User: A loop tryptophan stands out at this site on a Rieske (2Fe-2S) protein from Gammaproteobacteria. How does this 69-residue minibinder meet it?

Target: MERELCALADIPDGGTRGIRLQPGARYADLVLARRGAQVYAYRNSCPHTGAPMERESGDDDFLDYQGLHIQCGIHAAIFRFEDGFCLWGPCARRRLEAVAVRIDDGRVIALDVRPWLRD

Starting binder: MKDKFRSYYELMQIVHSLFFELFESSGKSEDDPSEFWKSAEKTNEEILIRKMDLEEIEEYVKKEFNKAN

The predicted pose of the binder on its target:
């Protein structure tokens, strides 16, 4: 079941964005990372504990301090944008769970959201 | 309490990113980062206790990374 997540322009180039599949959810279901025209999508679940990766403040910014990687707000694990590989932290050598997306006419589309829907 | 909590996580992000940059630049990217990650955790606690500013943090992180090396 395909779903439009956001516009490409909604994600800062070199940045991240959390996507909530249900409006008003406290935590994002997906984390998107953008590099140019490429978007990489991951389940918002840190491989270390399974916890959402937001900072305690609920900030949707998932960047490390250098602005180059996804960083978990719980134990500071650092993940590569392109494949979710954990480069640093207690979950080193594990990966974020990738979510298949495509870009269609400036829109970021998840190919199948059924795994992240309840039921 | 809220400001202290947010400052702690922000500091943690800074300290770990600095340690990671040193780890990557040291040519150890194929090694297990676990001991350096633990060193970053200890360093974060000490920085918080001493209330270091950013310049002090950067120098202190370098020092602590070199001890773990």
């Amino acid at each position: 079941m395909e779903r439009e997540l956001c516009a490409l322009a909604d994600i800062p180039d070199g940045g991240t964005r959390g996507i909530r599949l249900q409006p008003g959810a406290r935590y994002a279901d997906l984390v998107l990372a953008r590099r140019g025209a490429q978007v990489y999508a991951y389940r918002n679940s840190c491989p270390h504990t399974g916890a959402p990766m937001e900072r305690e403040s609920g900030d949707d910014d998932f960047l490390d301090y250098q602005g180059l990687h996804i960083q978990c707000g719980i134990h500071a694990a650092i993940f590569r944008f392109e494949d979710g590989f954990c480069l640093w932290g207690p979950c080193a050598r594990r990966r974020l769970e990738a979510v298949a997306v495509r870009i269609d006419d400036g829109r970021v589309i998840a190919l199948d959201v059924r795994p992240w829907l309840r039921d | 309490m809220k400001d202290k909590f947010r400052s702690y996580y922000e500091l943690m992000q800074i300290v770990h990113s600095l340690f990671f940059e040193l780890f990557e630049s040291s040519g150890k990217s194929e090694d297990d980062p676990s001991e350096f990650w633990k060193s970053a955790e200890k360093t974060n606690e000490e920085i918080l206790i001493r209330k270091m500013d950013l310049e002090e943090i950067e120098e202190y992180v370098k020092k602590e990374f070199n001890k773990a090396n």

Model: The binder's first two helices gather aromatic side chains around that residue, target Trp88, and helix 1 also reaches target Tyr65. All structures and binding outcomes here are computed rather than measured.

User: What does a trial of glutamine in place of binder Pro33 do?

Model: It outperforms the start in silico and becomes the running best. This helix 2 position keeps target Trp88, leaves target Ala92, and gains hydrogen bonds to the target backbone at Leu87 and Gly89. Proline cannot donate such bonds, which probably explains the gain.

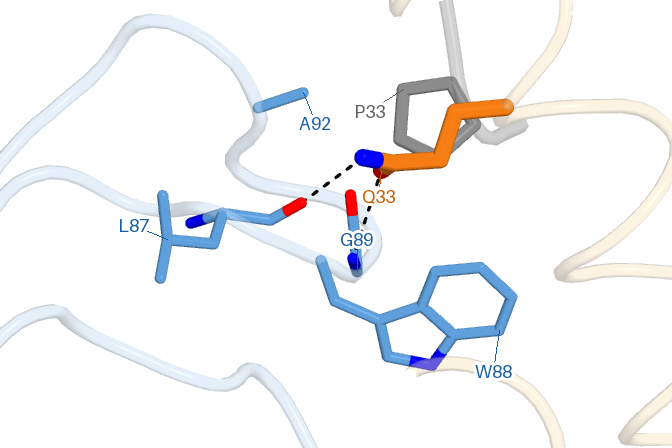
Glutamine (orange) in place of Pro33 (gray), with target Leu87, Trp88, Gly89 and Ala92 (blue). In every panel, a dashed line is a polar contact in that particular model; the description keeps to bonds found in a majority of the models.

User: And leucine in place of binder Phe20?

Model: It ties with the running best, which stays. On helix 1, leucine retains target Ile78, Leu87 and Trp88 but misses His69. A smaller hydrophobic group apparently does much of the ring's work.

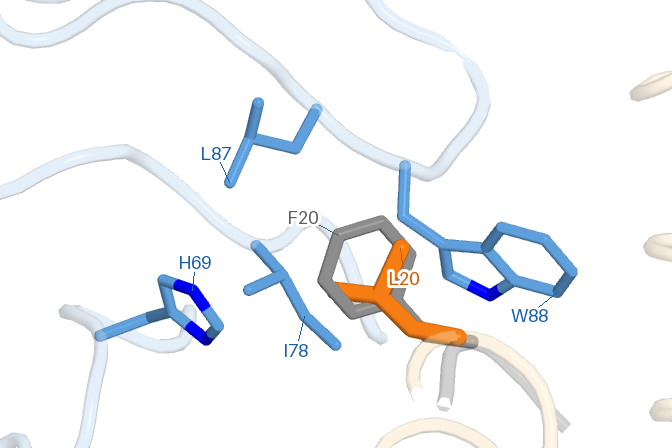
Leucine in place of Phe20, with target His69, Ile78, Leu87 and Trp88.

User: Phenylalanine in place of binder Met12, with lysine in place of Glu58?

Model: The pair underperforms in silico. Phenylalanine meets target Ile74, His75 and Ala76, as methionine does. Target Tyr65, however, loses binder Leu18, Leu54 and its faint contact with position 58. That may be the cost, though neither substitution is isolated.

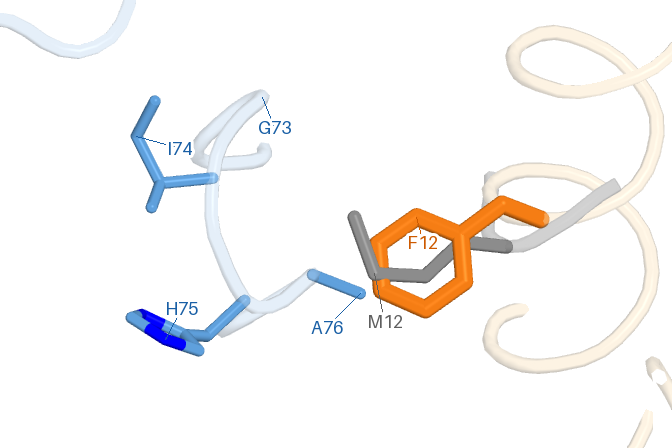
Phenylalanine in place of Met12, beside target Gly73 through Ala76.

User: Lysine in place of binder Met12, with glutamine in place of Trp37?

Model: This outperforms the running best in silico, and both carry forward. Position 12 gives up target Ile74, and position 37 gives up target Pro90. Binder Gln13 gains target Gly73, while binder Gln33 loses its bond to target Gly89. These contacts do not explain the improvement.

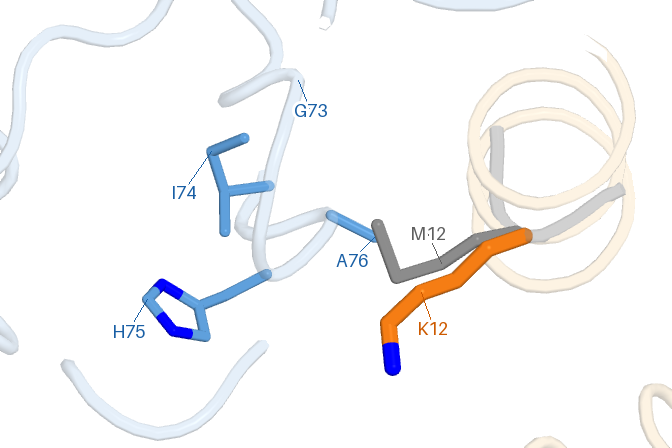
Lysine in place of Met12, beside target Gly73 through Ala76.

User: What about phenylalanine in place of binder Gln33?

Model: It underperforms by a wide margin in silico. The ring lies against target Trp88 and Ala92 but cannot hydrogen-bond to the target's Leu87 backbone, suggesting that this bond matters more than added bulk.

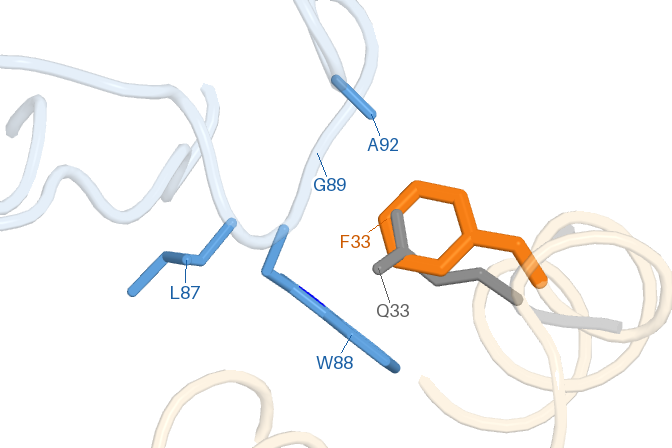
Phenylalanine in place of Gln33, with target Leu87, Trp88, Gly89 and Ala92.

User: Proline in place of binder Lys12, plus glutamine in place of His16?

Model: Together they underperform in silico. Glutamine preserves histidine's contact with target Ala76 and hydrogen bond to target Trp88. Proline loses target His75, only grazes Ala76, and may distort helix 1, but either substitution could contribute.

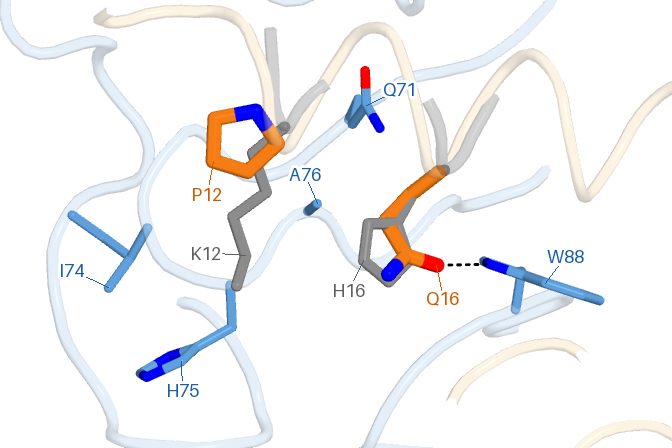
Proline and glutamine in place of Lys12 and His16, near target His75, Ala76 and Trp88.

User: Serine in place of binder Leu11, plus arginine in place of Lys12?

Model: In silico, this trial outperforms the running best and replaces it. Arginine keeps target His75 and Ala76 and adds a hydrogen bond to the target's Ile74 backbone. Its long, donor-rich side chain plausibly suits that loop. Position 11 has no stable target contact either way, though an indirect effect remains possible.

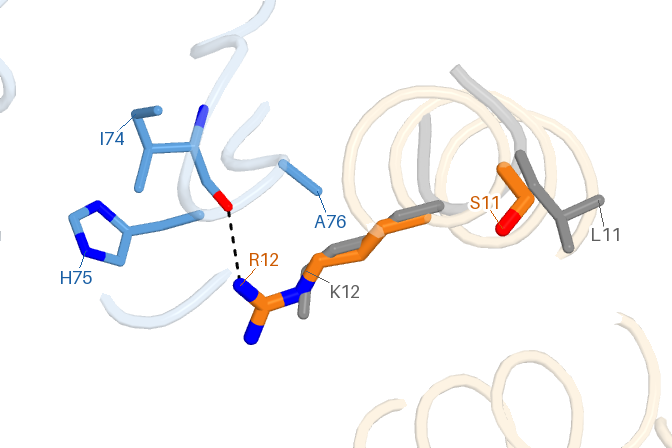
Serine and arginine in place of Leu11 and Lys12, with target Ile74, His75 and Ala76.

User: Lysine in place of binder Ser7, and methionine in place of Phe20?

Model: That combination underperforms in silico. Loop position 7 loses its hydrogen bond to target Glu56, and methionine misses target His69. Since leucine also misses His69 without penalty, that loss alone seems an insufficient explanation.

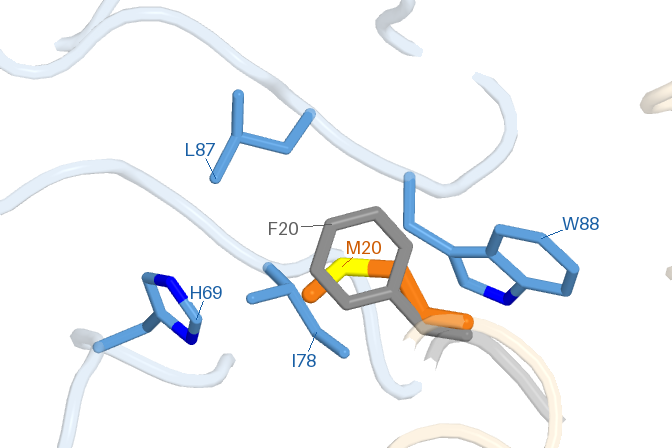
Methionine in place of Phe20, with target His69, Ile78, Leu87 and Trp88.

User: How does tyrosine in place of binder Ile14 fare?

Model: It underperforms in silico. Both side chains touch target Tyr65, but binder Leu18 now loses that residue. Binder Ser17 also loses its bond to the target's Gln66 backbone, and binder Arg12 leaves target Ala76. The bulky ring may shift helix 1.

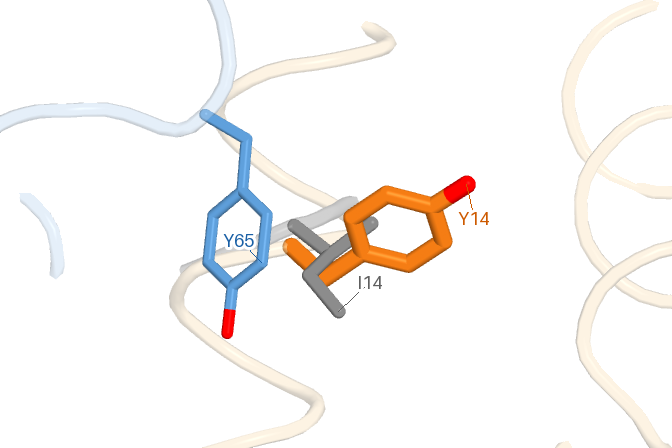
Tyrosine in place of Ile14, beside target Tyr65.

User: Glutamine in place of binder Ile14, isoleucine in place of Phe20 and valine in place of Phe23?

Model: This trial underperforms heavily in silico. The original residues cover target Tyr65, His69, Ile78, Leu87 and Trp88, so reduced hydrophobic coverage is a plausible cause. The variant cannot be placed reliably, leaving its contacts unknown.

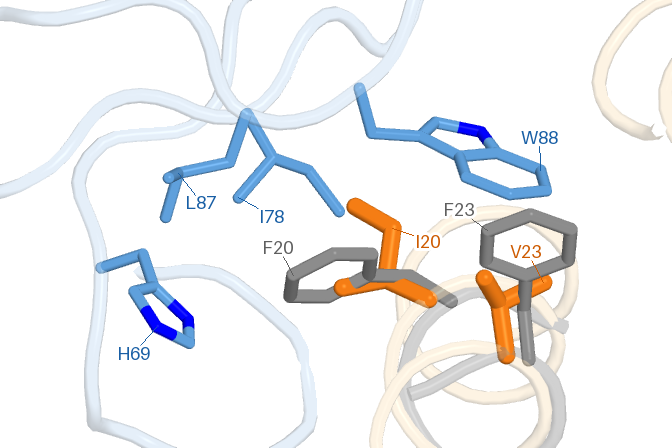
Isoleucine and valine in place of Phe20 and Phe23, overlaid on the earlier pose near target His69, Ile78, Leu87 and Trp88.

User: Leucine in place of binder Gln13?

Model: The prediction is about level, so the running best stands. Leucine keeps target Gln71 and Gly73 and adds Arg55 and Ala76. Binder Ser17 gains target Asp64, while binder Glu21 loses its hydrogen bond to target Gln66. These changes may cancel.

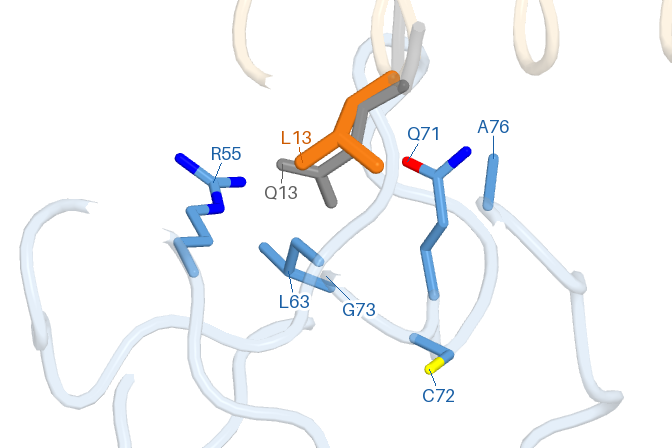
Leucine in place of Gln13, with target Arg55, Gln71, Gly73 and Ala76.

User: Leucine in place of binder Gln13 again, with lysine in place of Glu21 and glutamine in place of Asn69?

Model: The trio outperforms the running best in silico and is kept. Leucine makes the contacts just described, lysine touches target Gln66 without glutamate's hydrogen bond, and position 69 has no lasting target contact. Leucine alone is neutral, so the others or the combination probably matter. Positive charge might suit the loop bearing target Asp64, although no salt bridge appears.

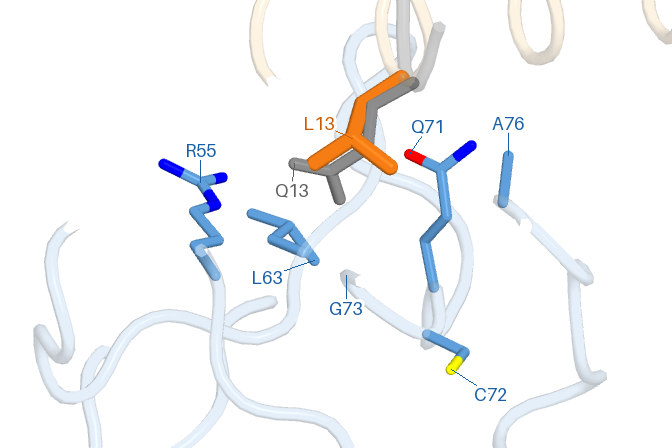
Leucine in place of Gln13, among target Arg55, Gln71, Gly73 and Ala76.

User: Phenylalanine in place of binder Gln33, with methionine in place of Phe36?

Model: In silico it underperforms badly. Methionine meets target Trp88 more fully, binder Glu30 gains a salt bridge to target Arg93, and binder Gln37 bonds to the target's Gly89 backbone. Apparently none of this offsets again losing the bond to target Leu87.

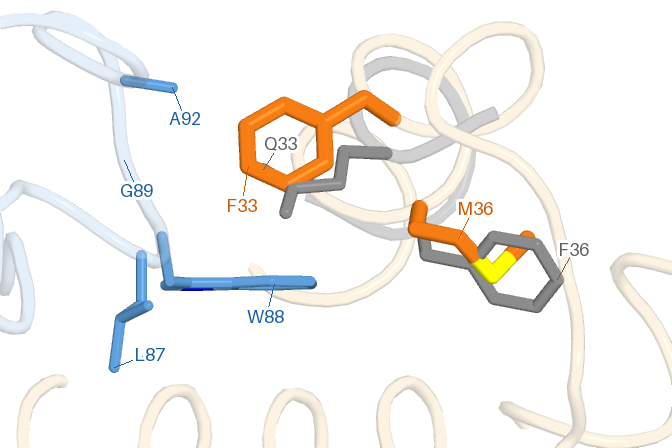
Phenylalanine and methionine in place of Gln33 and Phe36, near target Leu87, Trp88 and Ala92.

User: Isoleucine in place of binder Leu54, with valine in place of Lys62?

Model: The result is essentially a tie, and neither is kept. On helix 3, isoleucine touches target Tyr65 as the similarly hydrophobic leucine does, while position 62 has no persistent target contact before or after.

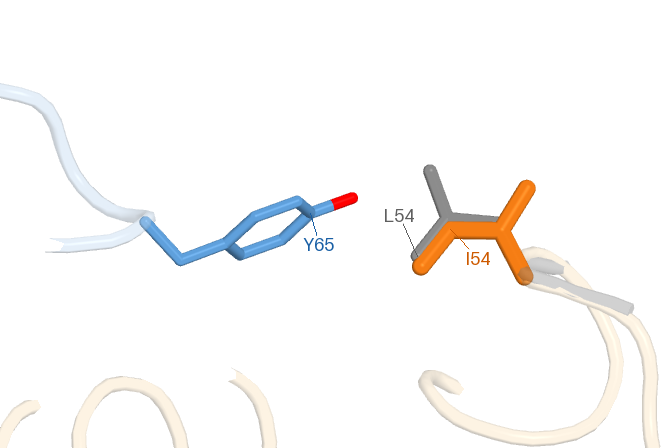
Isoleucine in place of Leu54, beside target Tyr65.

User: Glutamine in place of binder Lys21, and leucine in place of Gln33?

Model: These underperform in silico. Position 21 gains a hydrogen bond to target Gln66, while position 33 keeps target Trp88 but loses its bond to Leu87. That loss fits the phenylalanine results, though this trial does not isolate it.

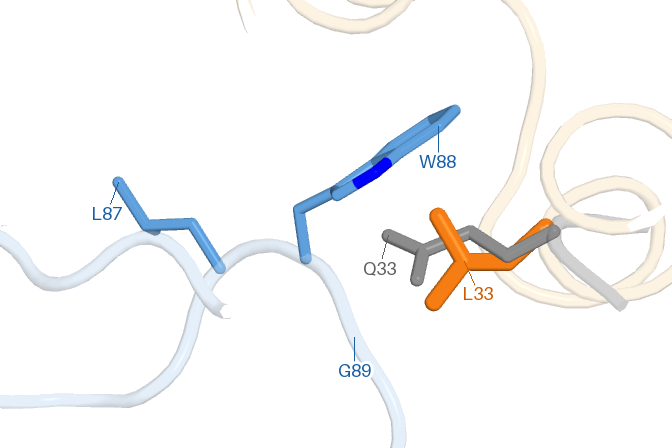
Leucine in place of Gln33, with target Leu87, Trp88 and Gly89.

User: Serine in place of binder Leu13, methionine in place of His16 and tryptophan in place of Leu54?

Model: By a large margin, the variant underperforms in silico. Serine retains only its backbone's hydrogen bond to target Gln71, methionine touches target Trp88 without histidine's bond, and tryptophan scarcely reaches target Tyr65. Any of these losses could contribute.

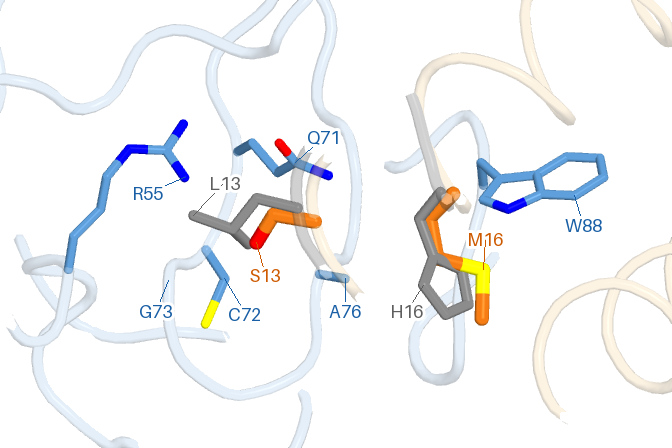
Serine and methionine in place of Leu13 and His16, near target Arg55, Gln71, Ala76 and Trp88.

User: Which design is best overall?

Model: The one carrying Ser11, Arg12, Leu13, Lys21, Gln33, Gln37 and Gln69, which far outperforms the start in silico and has a confidently predicted interface.

Final binder: MKDKFRSYYESRLIVHSLFFKLFESSGKSEDDQSEFQKSAEKTNEEILIRKMDLEEIEEYVKKEFNKAQ

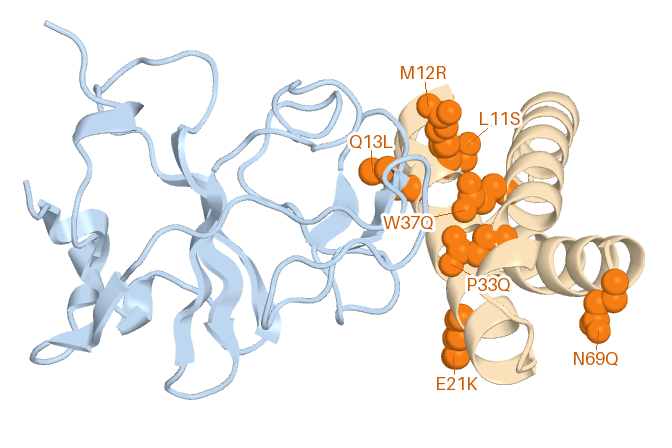
The final complex, with the target pale blue, the binder pale orange and substituted side chains as orange spheres.

User: What does this target want from a binder?

Model: The predictions favor hydrophobic cover for its aromatic loop residues: binder Phe19, Phe20 and Phe23 around target Trp88, and binder Ile14, Leu18 and Leu54 around target Tyr65. Leucine is tolerated at binder position 20, and either leucine or glutamine serves at 13.

They also favor well-placed hydrogen bonds, most clearly from binder Gln33 to the target's Leu87 backbone. Binder Arg12 bonding to target Ile74, and binder His16 to target Trp88, have support only from combined substitutions, as does binder Lys21.

On the binder, they disfavor hydrophobic replacements for Gln33, tyrosine at 14 and, less certainly, proline at 12 or stripping hydrophobic surface from 14, 20 and 23 together.